The binder covers two neighbouring patches on its target, a carboxymuconolactone decarboxylase-like domain-containing protein from Actinomycetes. One is a largely nonpolar stretch of helix and loop, edged with glutamates. The other is a helical face rich in arginine and lysine, beside the target's C-terminal tail.

The target's sequence: MTSRRPMSATTSEGCQMNGTNDGEATPPPTVSRRDRGIAAYARIFALPEQEVPAAFAELVGPEFAEEALQAAGGAGWWHPALTARDRSIAIITALACQGVADKRLRTHVRLGMRHGLDQDALTALAALLAGYIGYPRASITMETIKDEYAHTDRTEP

The starting design, a 64-residue minibinder: MRKRISLEEAERLAGLSETKARIFRARMEENSDENPDRAIDFFFELFGGASEEGIEALKEYYRR

This is the structural model for those sequences.
Amino acid sequence: MTSRRPMSATTSEGCQMNGTNDGEATPPPTVSRRDRGIAAYARIFALPEQEVPAAFAELVGPEFAEEALQAAGGAGWWHPALTARDRSIAIITALACQGVADKRLRTHVRLGMRHGLDQDALTALAALLAGYIGYPRASITMETIKDEYAHTDRTEP
Amino acid sequence: MRKRISLEEAERLAGLSETKARIFRARMEENSDENPDRAIDFFFELFGGASEEGIEALKEYYRR
């Protein structure tokens, strides 16, 4: 946490840390699961965190978006035993297994690229998956990967 | 040949509500290193709801 803004003293922050004091005290704020969910969706949507709740609500309505933000704050997205790259592999695999071929697959291919999956890694993933989900669905995944890299290759200086 | 229009006019042509226009601008700033045409295309892939005329007007605005 970069508290480059001067801390003005009160502890309205995060969880468990506070306590105590004055009086009377009290405790503390809870861990902000929601804020971790917002951070996950900021990466997914490539948006600043401040705009995530509104953007998600525009897509799916505020009630569904709030449930999804709370879920994304949990261990599935943030447990340290998996890297961000590992999670992108798992998510792309899950979408490919379901035959997803729209913006949701493209979003996670793009996120996976930001998490370090280069074209060779994503191609190897699609080839591996073909043995488990069949070539029709694996080809959808491969087409999305190829299309995303074609745009990148054509626009790089 | 299209005459130059303001960002707000292009956003209206693209069908963006005031809220979506705010989100659109924030996303363009967050991704200012991406080619603007691709960033605009992907925004409307994600959030939907645009005319080709409006999308092209936005692309013309950001190509400066």

The binder makes contact mainly through its second and third helices. Every structure and effect on binding here is a computed estimate, presumably reasonable but never measured. Each mutant is made from the best design so far, and the replaced residues always belong to the binder.

## Mutant 1

Arg22 forms a salt bridge with target Glu51, Ile23 rests on target Leu47, Ala54 and Ala55, and loop residue Glu34 pairs with target Arg110. Would R22K, I23M and E34H be a gain or a loss for binding?

A large predicted loss. The binder can no longer be placed reliably, so no contacts reveal which replacement is responsible.

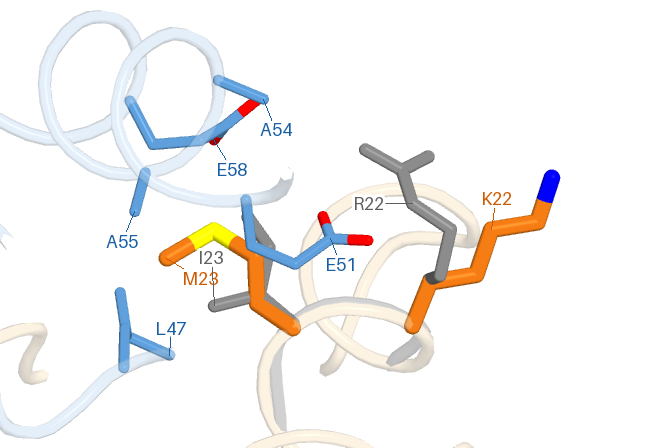
I23M and R22K overlaid on the earlier pose, with old side chains gray, new ones orange, and target Leu47, Glu51, Ala54 and Ala55 blue. These views use one predicted model apiece and draw its polar contacts as dashes; the text follows the consensus of the predictions, so the two can differ.

## Mutant 2

Glu30, in helix 2, touches target Leu47 and Pro48. In helix 3, Phe42 lies against target Arg106, Thr107 and Arg110, while Glu45 touches target Lys103 and pairs with Arg106. What affinity change is expected from E30K, F42N and E45D?

An increase, and all three are kept. Asp45 pairs with both target arginines, Asn42 still touches Arg110, and Lys30 adds target Ala46. Binder Glu34 loses its salt bridge, but binder Arg27 and Arg38 no longer sit near the like charge of target Arg110. Better charge matching may explain the gain.

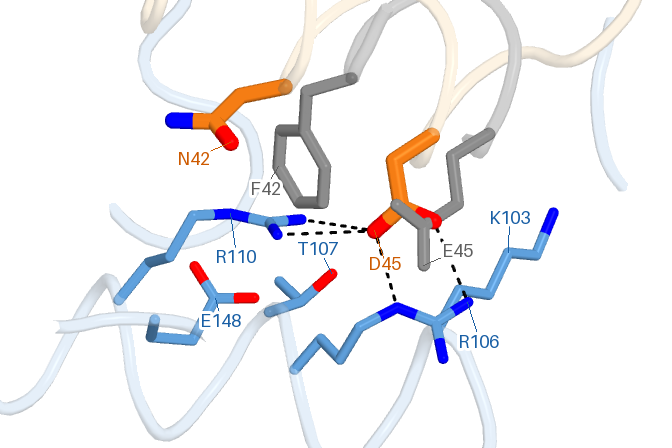
E45D and F42N beside target Lys103, Arg106, Thr107 and Arg110.

## Mutant 3

Ala26 sits against target Pro48 and Glu51, Arg38 against target His151 and Thr152, and Asp45 against the two target arginines. Might A26L, R38K and D45S make this a weaker binder?

Yes, much weaker in the prediction, with no dependable binding arrangement. Serine cannot supply aspartate's charge, and leucine may crowd a space that fits alanine.

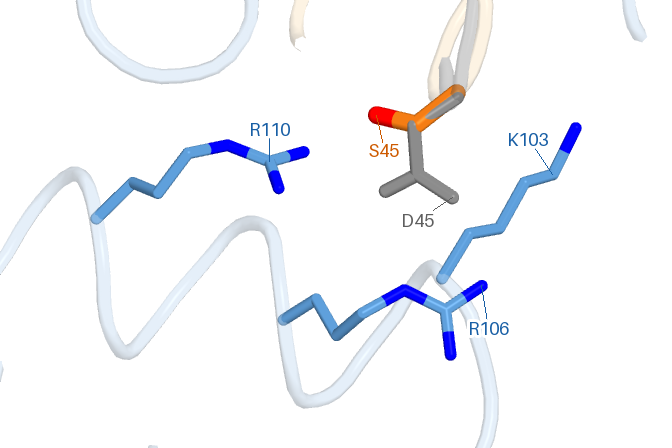
D45S overlaid on the earlier pose, near target Lys103, Arg106 and Arg110.

## Mutant 4

Ala26 meets target Pro48 and Glu51, whereas Asn35 and Asp41 only graze target Glu156 and His151, respectively. Does the mutant with A26L, N35D and D41L bind less well than the best design so far?

Yes, it is predicted to bind far less well, and its placement is uncertain. Sharing A26L with the previous mutant makes bulk there a suspect, though unproven.

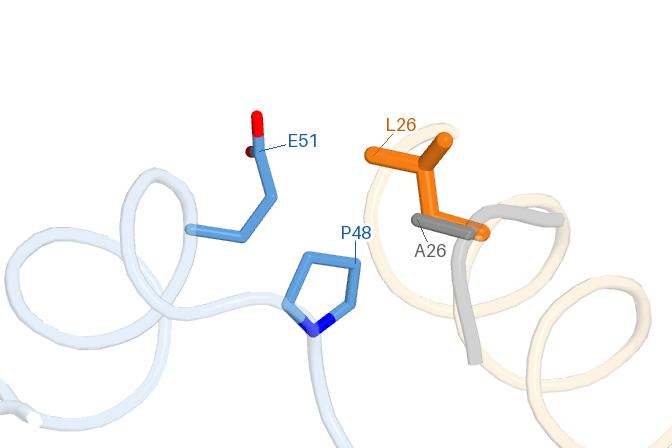
A26L with target Pro48 and Glu51.

## Mutant 5

Asn31 hydrogen-bonds to the backbone of target Ala46, and Asn42 touches target Arg110. Leu46 contacts target Phe45 while its backbone bonds to target Lys103. Would binding gain or lose from N31W, N42M and L46F?

It is expected to lose heavily, and no convincing complex emerges. All three side chains grow, and tryptophan probably cannot reproduce asparagine's hydrogen bond.

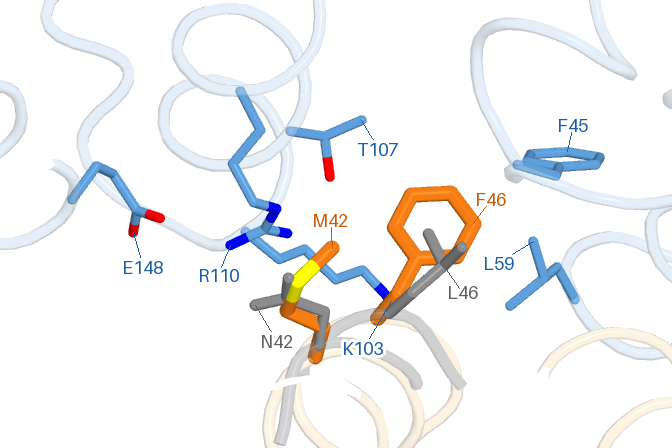
L46F and N42M among target Phe45, Lys103, Thr107 and Arg110.

## Mutant 6

Ile23, Leu46 and Phe47 cover the nonpolar patch, with Phe47 on target Ala55 and Leu59, while Asp45 holds the target arginines. How should affinity change with I23V, D45S, L46F and F47Y?

Computed affinity falls sharply, leaving no trustworthy structure. Reshaping the nonpolar contacts while removing a charge may disturb both patches at once.

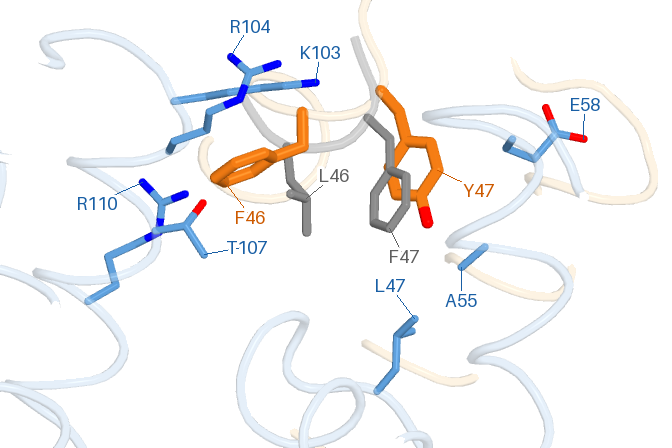
L46F and F47Y overlaid on the earlier pose, near target Leu47, Ala55, Lys103 and Thr107.

## Mutant 7

Ile23 lies on the nonpolar patch, Asn31 bonds to target Ala46, and Asp45 pairs with target Arg106 and Arg110. Can you tell whether I23M, N31M and D45Y weaken binding?

They do, greatly, according to the prediction. No reliable contacts can be read, but the new side chains lack the amide and the negative charge that the old polar interactions use.

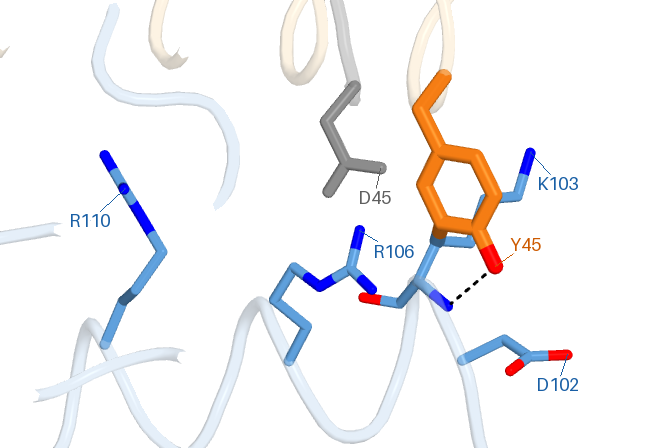
D45Y near target Asp102, Lys103, Arg106 and Arg110.

## Mutant 8

Arg27 bonds to the backbone of target Phe45 and lies along target Ala46 and Leu47. Asn35 grazes the target's tail, and Leu46 touches target Phe45. With R27A, N35A and L46M, does the design bind less well?

No, it is predicted to bind better, and these replacements carry forward. Ala27 gives up the hydrogen bond, Ala35 skims the tail, and Met46 keeps leucine's contacts. Elsewhere, Phe47 reaches target Leu47 and Arg38 bonds to target Thr152. Perhaps removing arginine or adding flexible methionine lets the helices settle more snugly.

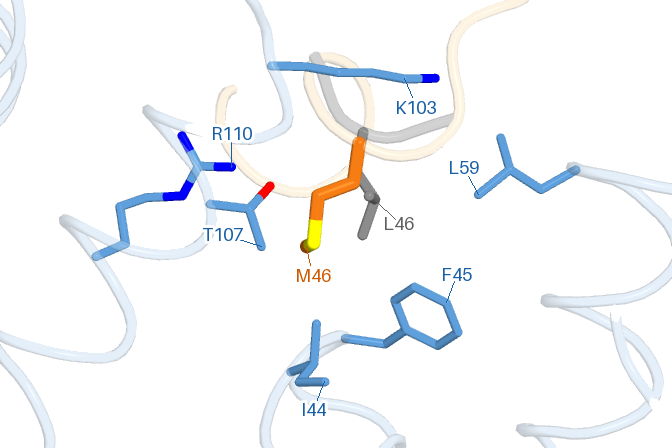
L46M among target Ile44, Phe45, Leu59 and Lys103.

## Mutant 9

Along helix 3, Asp37 touches target Thr155, Asp41 hydrogen-bonds to target His151, and Asp45 pairs with the target arginines, though close to target Glu148. Would D37S, D41T and D45S be a gain or a loss?

A predicted loss. Ser37 only brushes target Asp153, Thr41 has no lasting contact, and Ser45 offers a hydrogen bond to target Arg110 in place of salt bridges. Arg38 gains a bond to the backbone of target His151, but Met46 loses its bond to target Lys103. Removing acids beside a basic surface is probably costly.

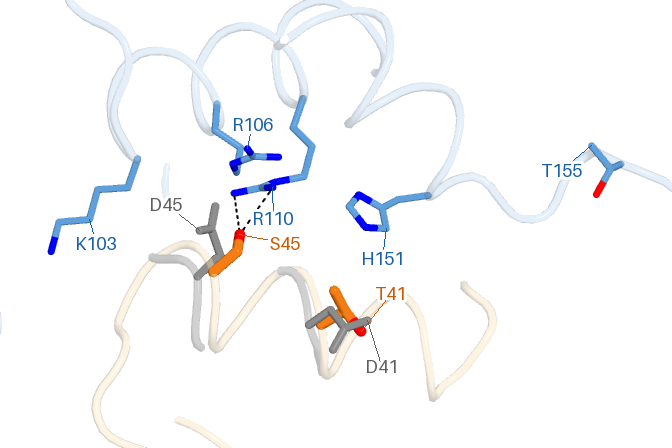
D45S and D41T with target Arg106, Arg110 and His151.

## Mutant 10

Asp37, Arg38 and Asp41 engage target Thr155, Thr152 and His151, respectively. Phe47 nestles among target Phe45, Leu47, Ala55 and Leu59. What do you expect D37H, R38I, D41N and F47Y to do to affinity?

Modelled affinity decreases. His37 touches target Glu156 and Ile38 stays on target Thr152, but the hydrogen bonds from positions 38 and 41 vanish. Tyr47 keeps only target Ala55 and Leu59. Either set of losses could matter.

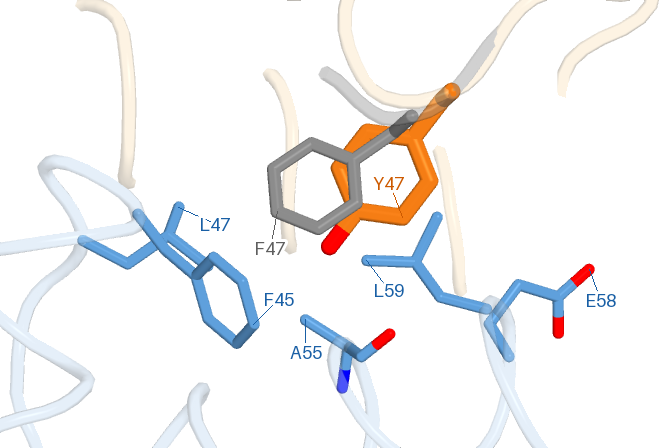
F47Y among target Phe45, Leu47, Ala55 and Leu59.

## Mutant 11

Arg22 pairs with target Glu51, Ile23 covers the adjoining nonpolar surface, and Asp45 pairs with the target arginines. Might R22V, I23T and D45L give a weaker binder?

Yes, a far weaker one is predicted. Val22 loses contact, Thr23 bonds to target Glu51 but leaves Ala54 and Ala55, and Leu45 merely leans on target Lys103 and Arg106. The new hydrogen bond apparently cannot repay the lost salt bridges and packing.

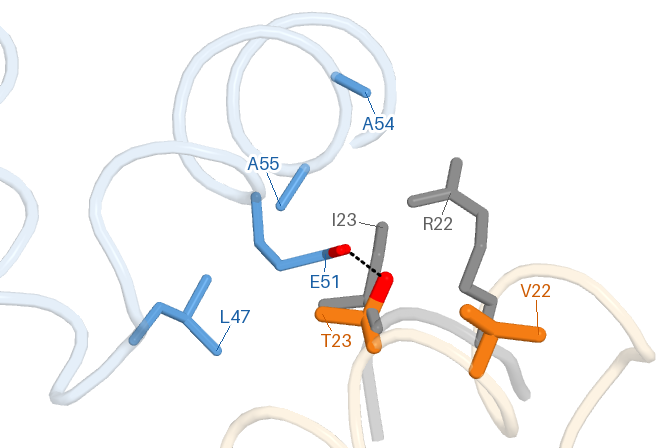
I23T and R22V beside target Leu47, Glu51, Ala54 and Ala55.

## Mutant 12

Ile23 contacts target Leu47, Glu51, Ala54 and Ala55, Asn31 bonds to the target backbone, and Ala35 skims the tail. Do I23K, N31I and A35R leave the mutant binding less well than the best design so far?

Yes, far less well by prediction, with no settled placement. Lysine would bring charge onto mostly nonpolar surface, and isoleucine's side chain cannot hydrogen-bond, so both are plausible causes.

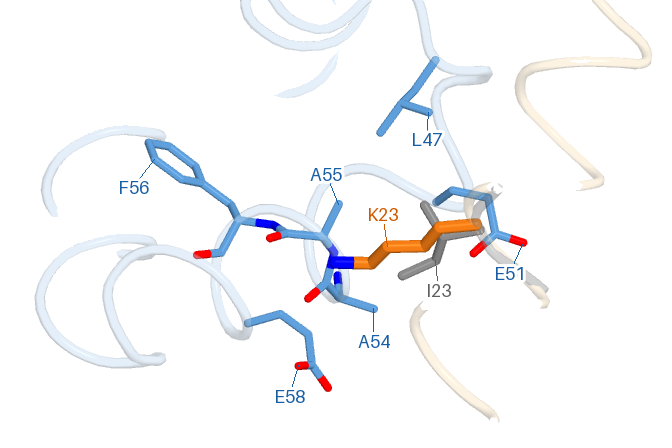
I23K overlaid on the earlier pose, near target Leu47, Glu51, Ala54 and Ala55.

## Mutant 13

Met1, Arg4 and Glu11 make no lasting contact with the target, and Ala27 just reaches target Ala46 and Leu47. Would M1P, R4D, E11Q and A27Y bring a gain or a loss?

A predicted gain, and all four are kept. Tyr27 now rests against target Ala46 and Leu47, although Arg38 loses its hydrogen bond to target Thr152. A ring covering this nonpolar loop is a plausible explanation, but the other replacements may contribute through fold or charge.

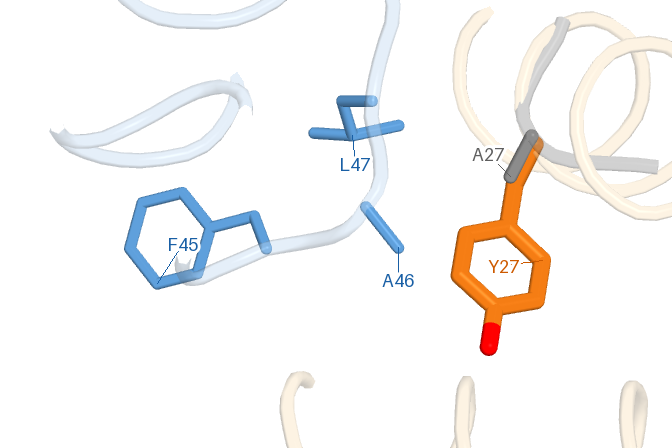
A27Y beside target Phe45, Ala46 and Leu47.

## Mutant 14

Loop residues Asp33 and Glu34 have no steady partner on the target, while Phe47 sits in the nonpolar patch. What is the expected affinity change for D33P, E34N and F47Y?

A large decrease. Pro33 and Asn34 stay off the interface. Tyr47 bonds to the backbone of target Phe45 but loses target Leu47, and Lys30 leaves target Pro48. The hydroxyl may suit this greasy site poorly, or the altered loop may shift the helices.

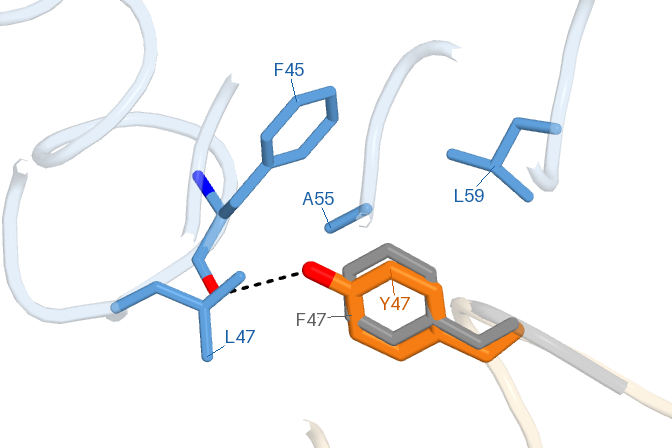
F47Y with target Phe45, Leu47, Ala55 and Leu59.

## Mutant 15

Tyr27 and Lys30 both cover target Ala46 and Leu47, and Arg38 lies on target His151 and Thr152. Would you say Y27L, K30M and R38I weaken binding?

Yes, predicted binding is much weaker. Leu27 and Met30 both lose target Ala46, and Phe47 loses target Leu47, although Ile38 adds target Arg154. Thinner coverage of the target loop seems the likeliest cost.

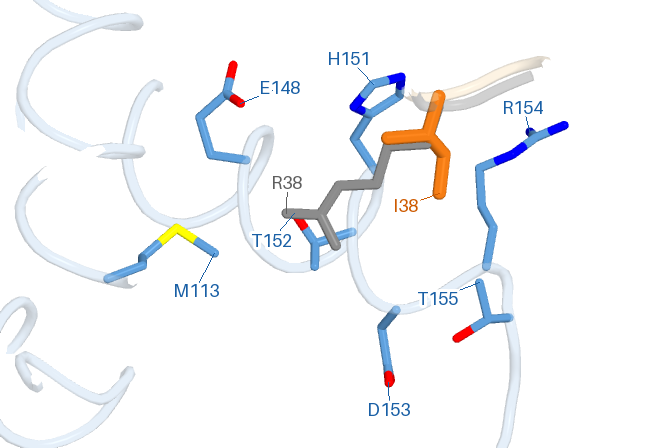
R38I near target His151, Thr152 and Arg154.

## Mutant 16

Ile23, Met46 and Phe47 share the nonpolar patch, and Asn31 bonds to target Ala46. Does a mutant carrying I23L, N31M, M46L and F47I bind less well?

Yes, it is computed to bind far less well, and cannot be positioned with confidence. Leucine at 46 is tolerated in earlier designs, so suspicion falls more on the changed shapes at 23 and 47 or the missing amide at 31.

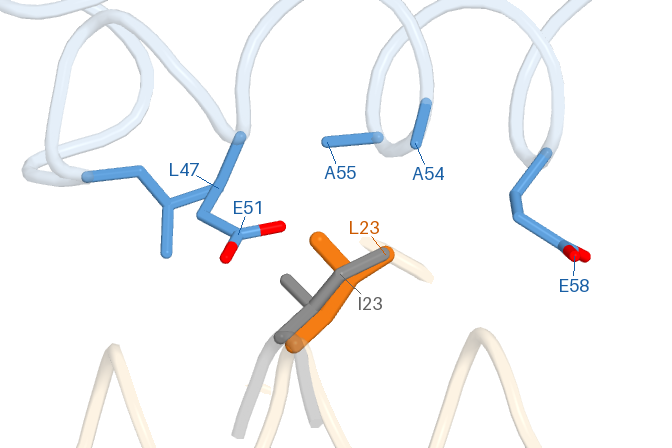
I23L beside target Leu47, Glu51, Ala54 and Ala55.

## Mutant 17

Thr19 brushes target Ala54 and Glu58, Arg22 pairs with target Glu51, Arg38 lies on the tail, and Phe47 occupies the nonpolar patch. Are T19K, R22N, R38D and F47I a gain or a loss?

A large loss in predicted binding. Asn22 loses the salt bridge, Lys19 only grazes target Glu58, and Asp38 and Ile47 scarcely reach the target. The shorter side chains at 22, 38 and 47 probably leave gaps.

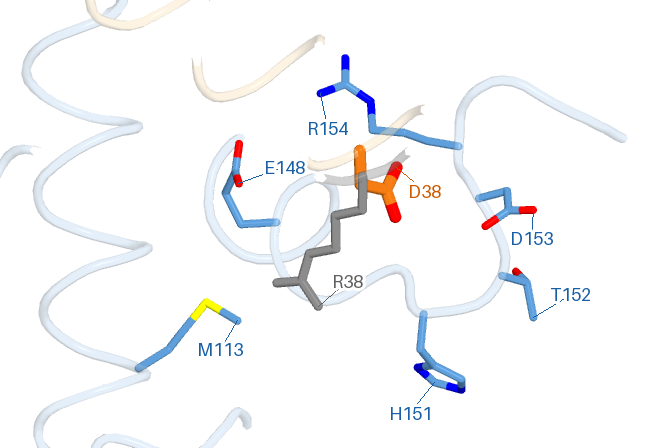
R38D near target Glu148, His151, Thr152 and Arg154.

## Mutant 18

Binder Ile23, Tyr27 and Phe47 all converge on target Leu47. What should happen to affinity with I23W, Y27W and F47I?

It is predicted to drop steeply, with no credible bound arrangement. The tryptophans may overfill their sites, while isoleucine may fail to cover the surface that the phenyl ring does.

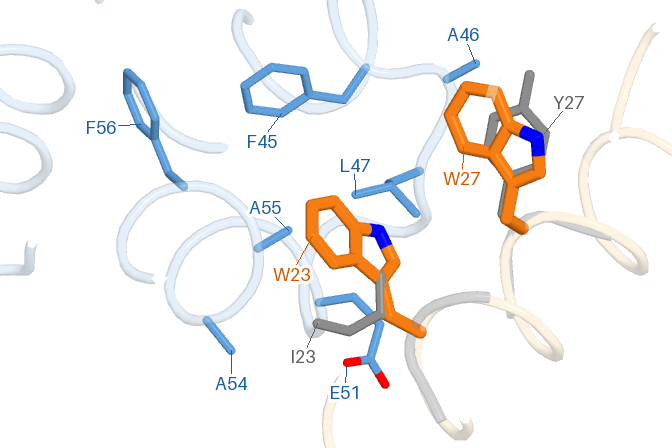
I23W and Y27W overlaid on the earlier pose, near target Ala46, Leu47, Glu51 and Ala55.

## What this target wants

The best design overall is mutant 13, predicted to be far better than the start. It combines E30K, F42N and E45D with N35A and L46M, then M1P, R4D, E11Q and tyrosine at 27, reached by way of alanine.

Its sequence: PRKDISLEEAQRLAGLSETKARIFRAYMEKNSDEAPDRAIDNFFDMFGGASEEGIEALKEYYRR

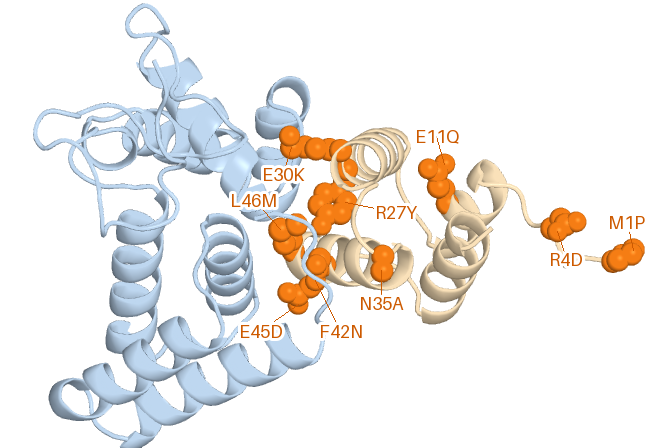
The whole final complex, with the target pale blue, the binder pale orange, and side chains that differ from the start as orange spheres.

This interface is modelled with confidence, but because replacements always come in groups, each position's preference is an inference. On the nonpolar patch, the predictions favor closely fitted side chains: binder Ile23 and Phe47 around target Leu47 and Ala55, Met46 on target Phe45, and a small Ala26 against target Pro48. Along the target loop, they favor broad coverage from binder Tyr27 and Lys30, with Asn31 bonding to the backbone of target Ala46.

Around that core, they favor complementary charge: binder Arg22 for target Glu51, and a short acid, Asp45, for target Arg106 and Arg110, with polar Asn42 alongside. Binder Arg38 and Asp41 cover the tail near target His151.

The predictions argue against removing these charges, enlarging position 26 or giving up the amide at 31. They also discourage even conservative replacements of binder Ile23 or Phe47, since every mutant that alters either fares worse.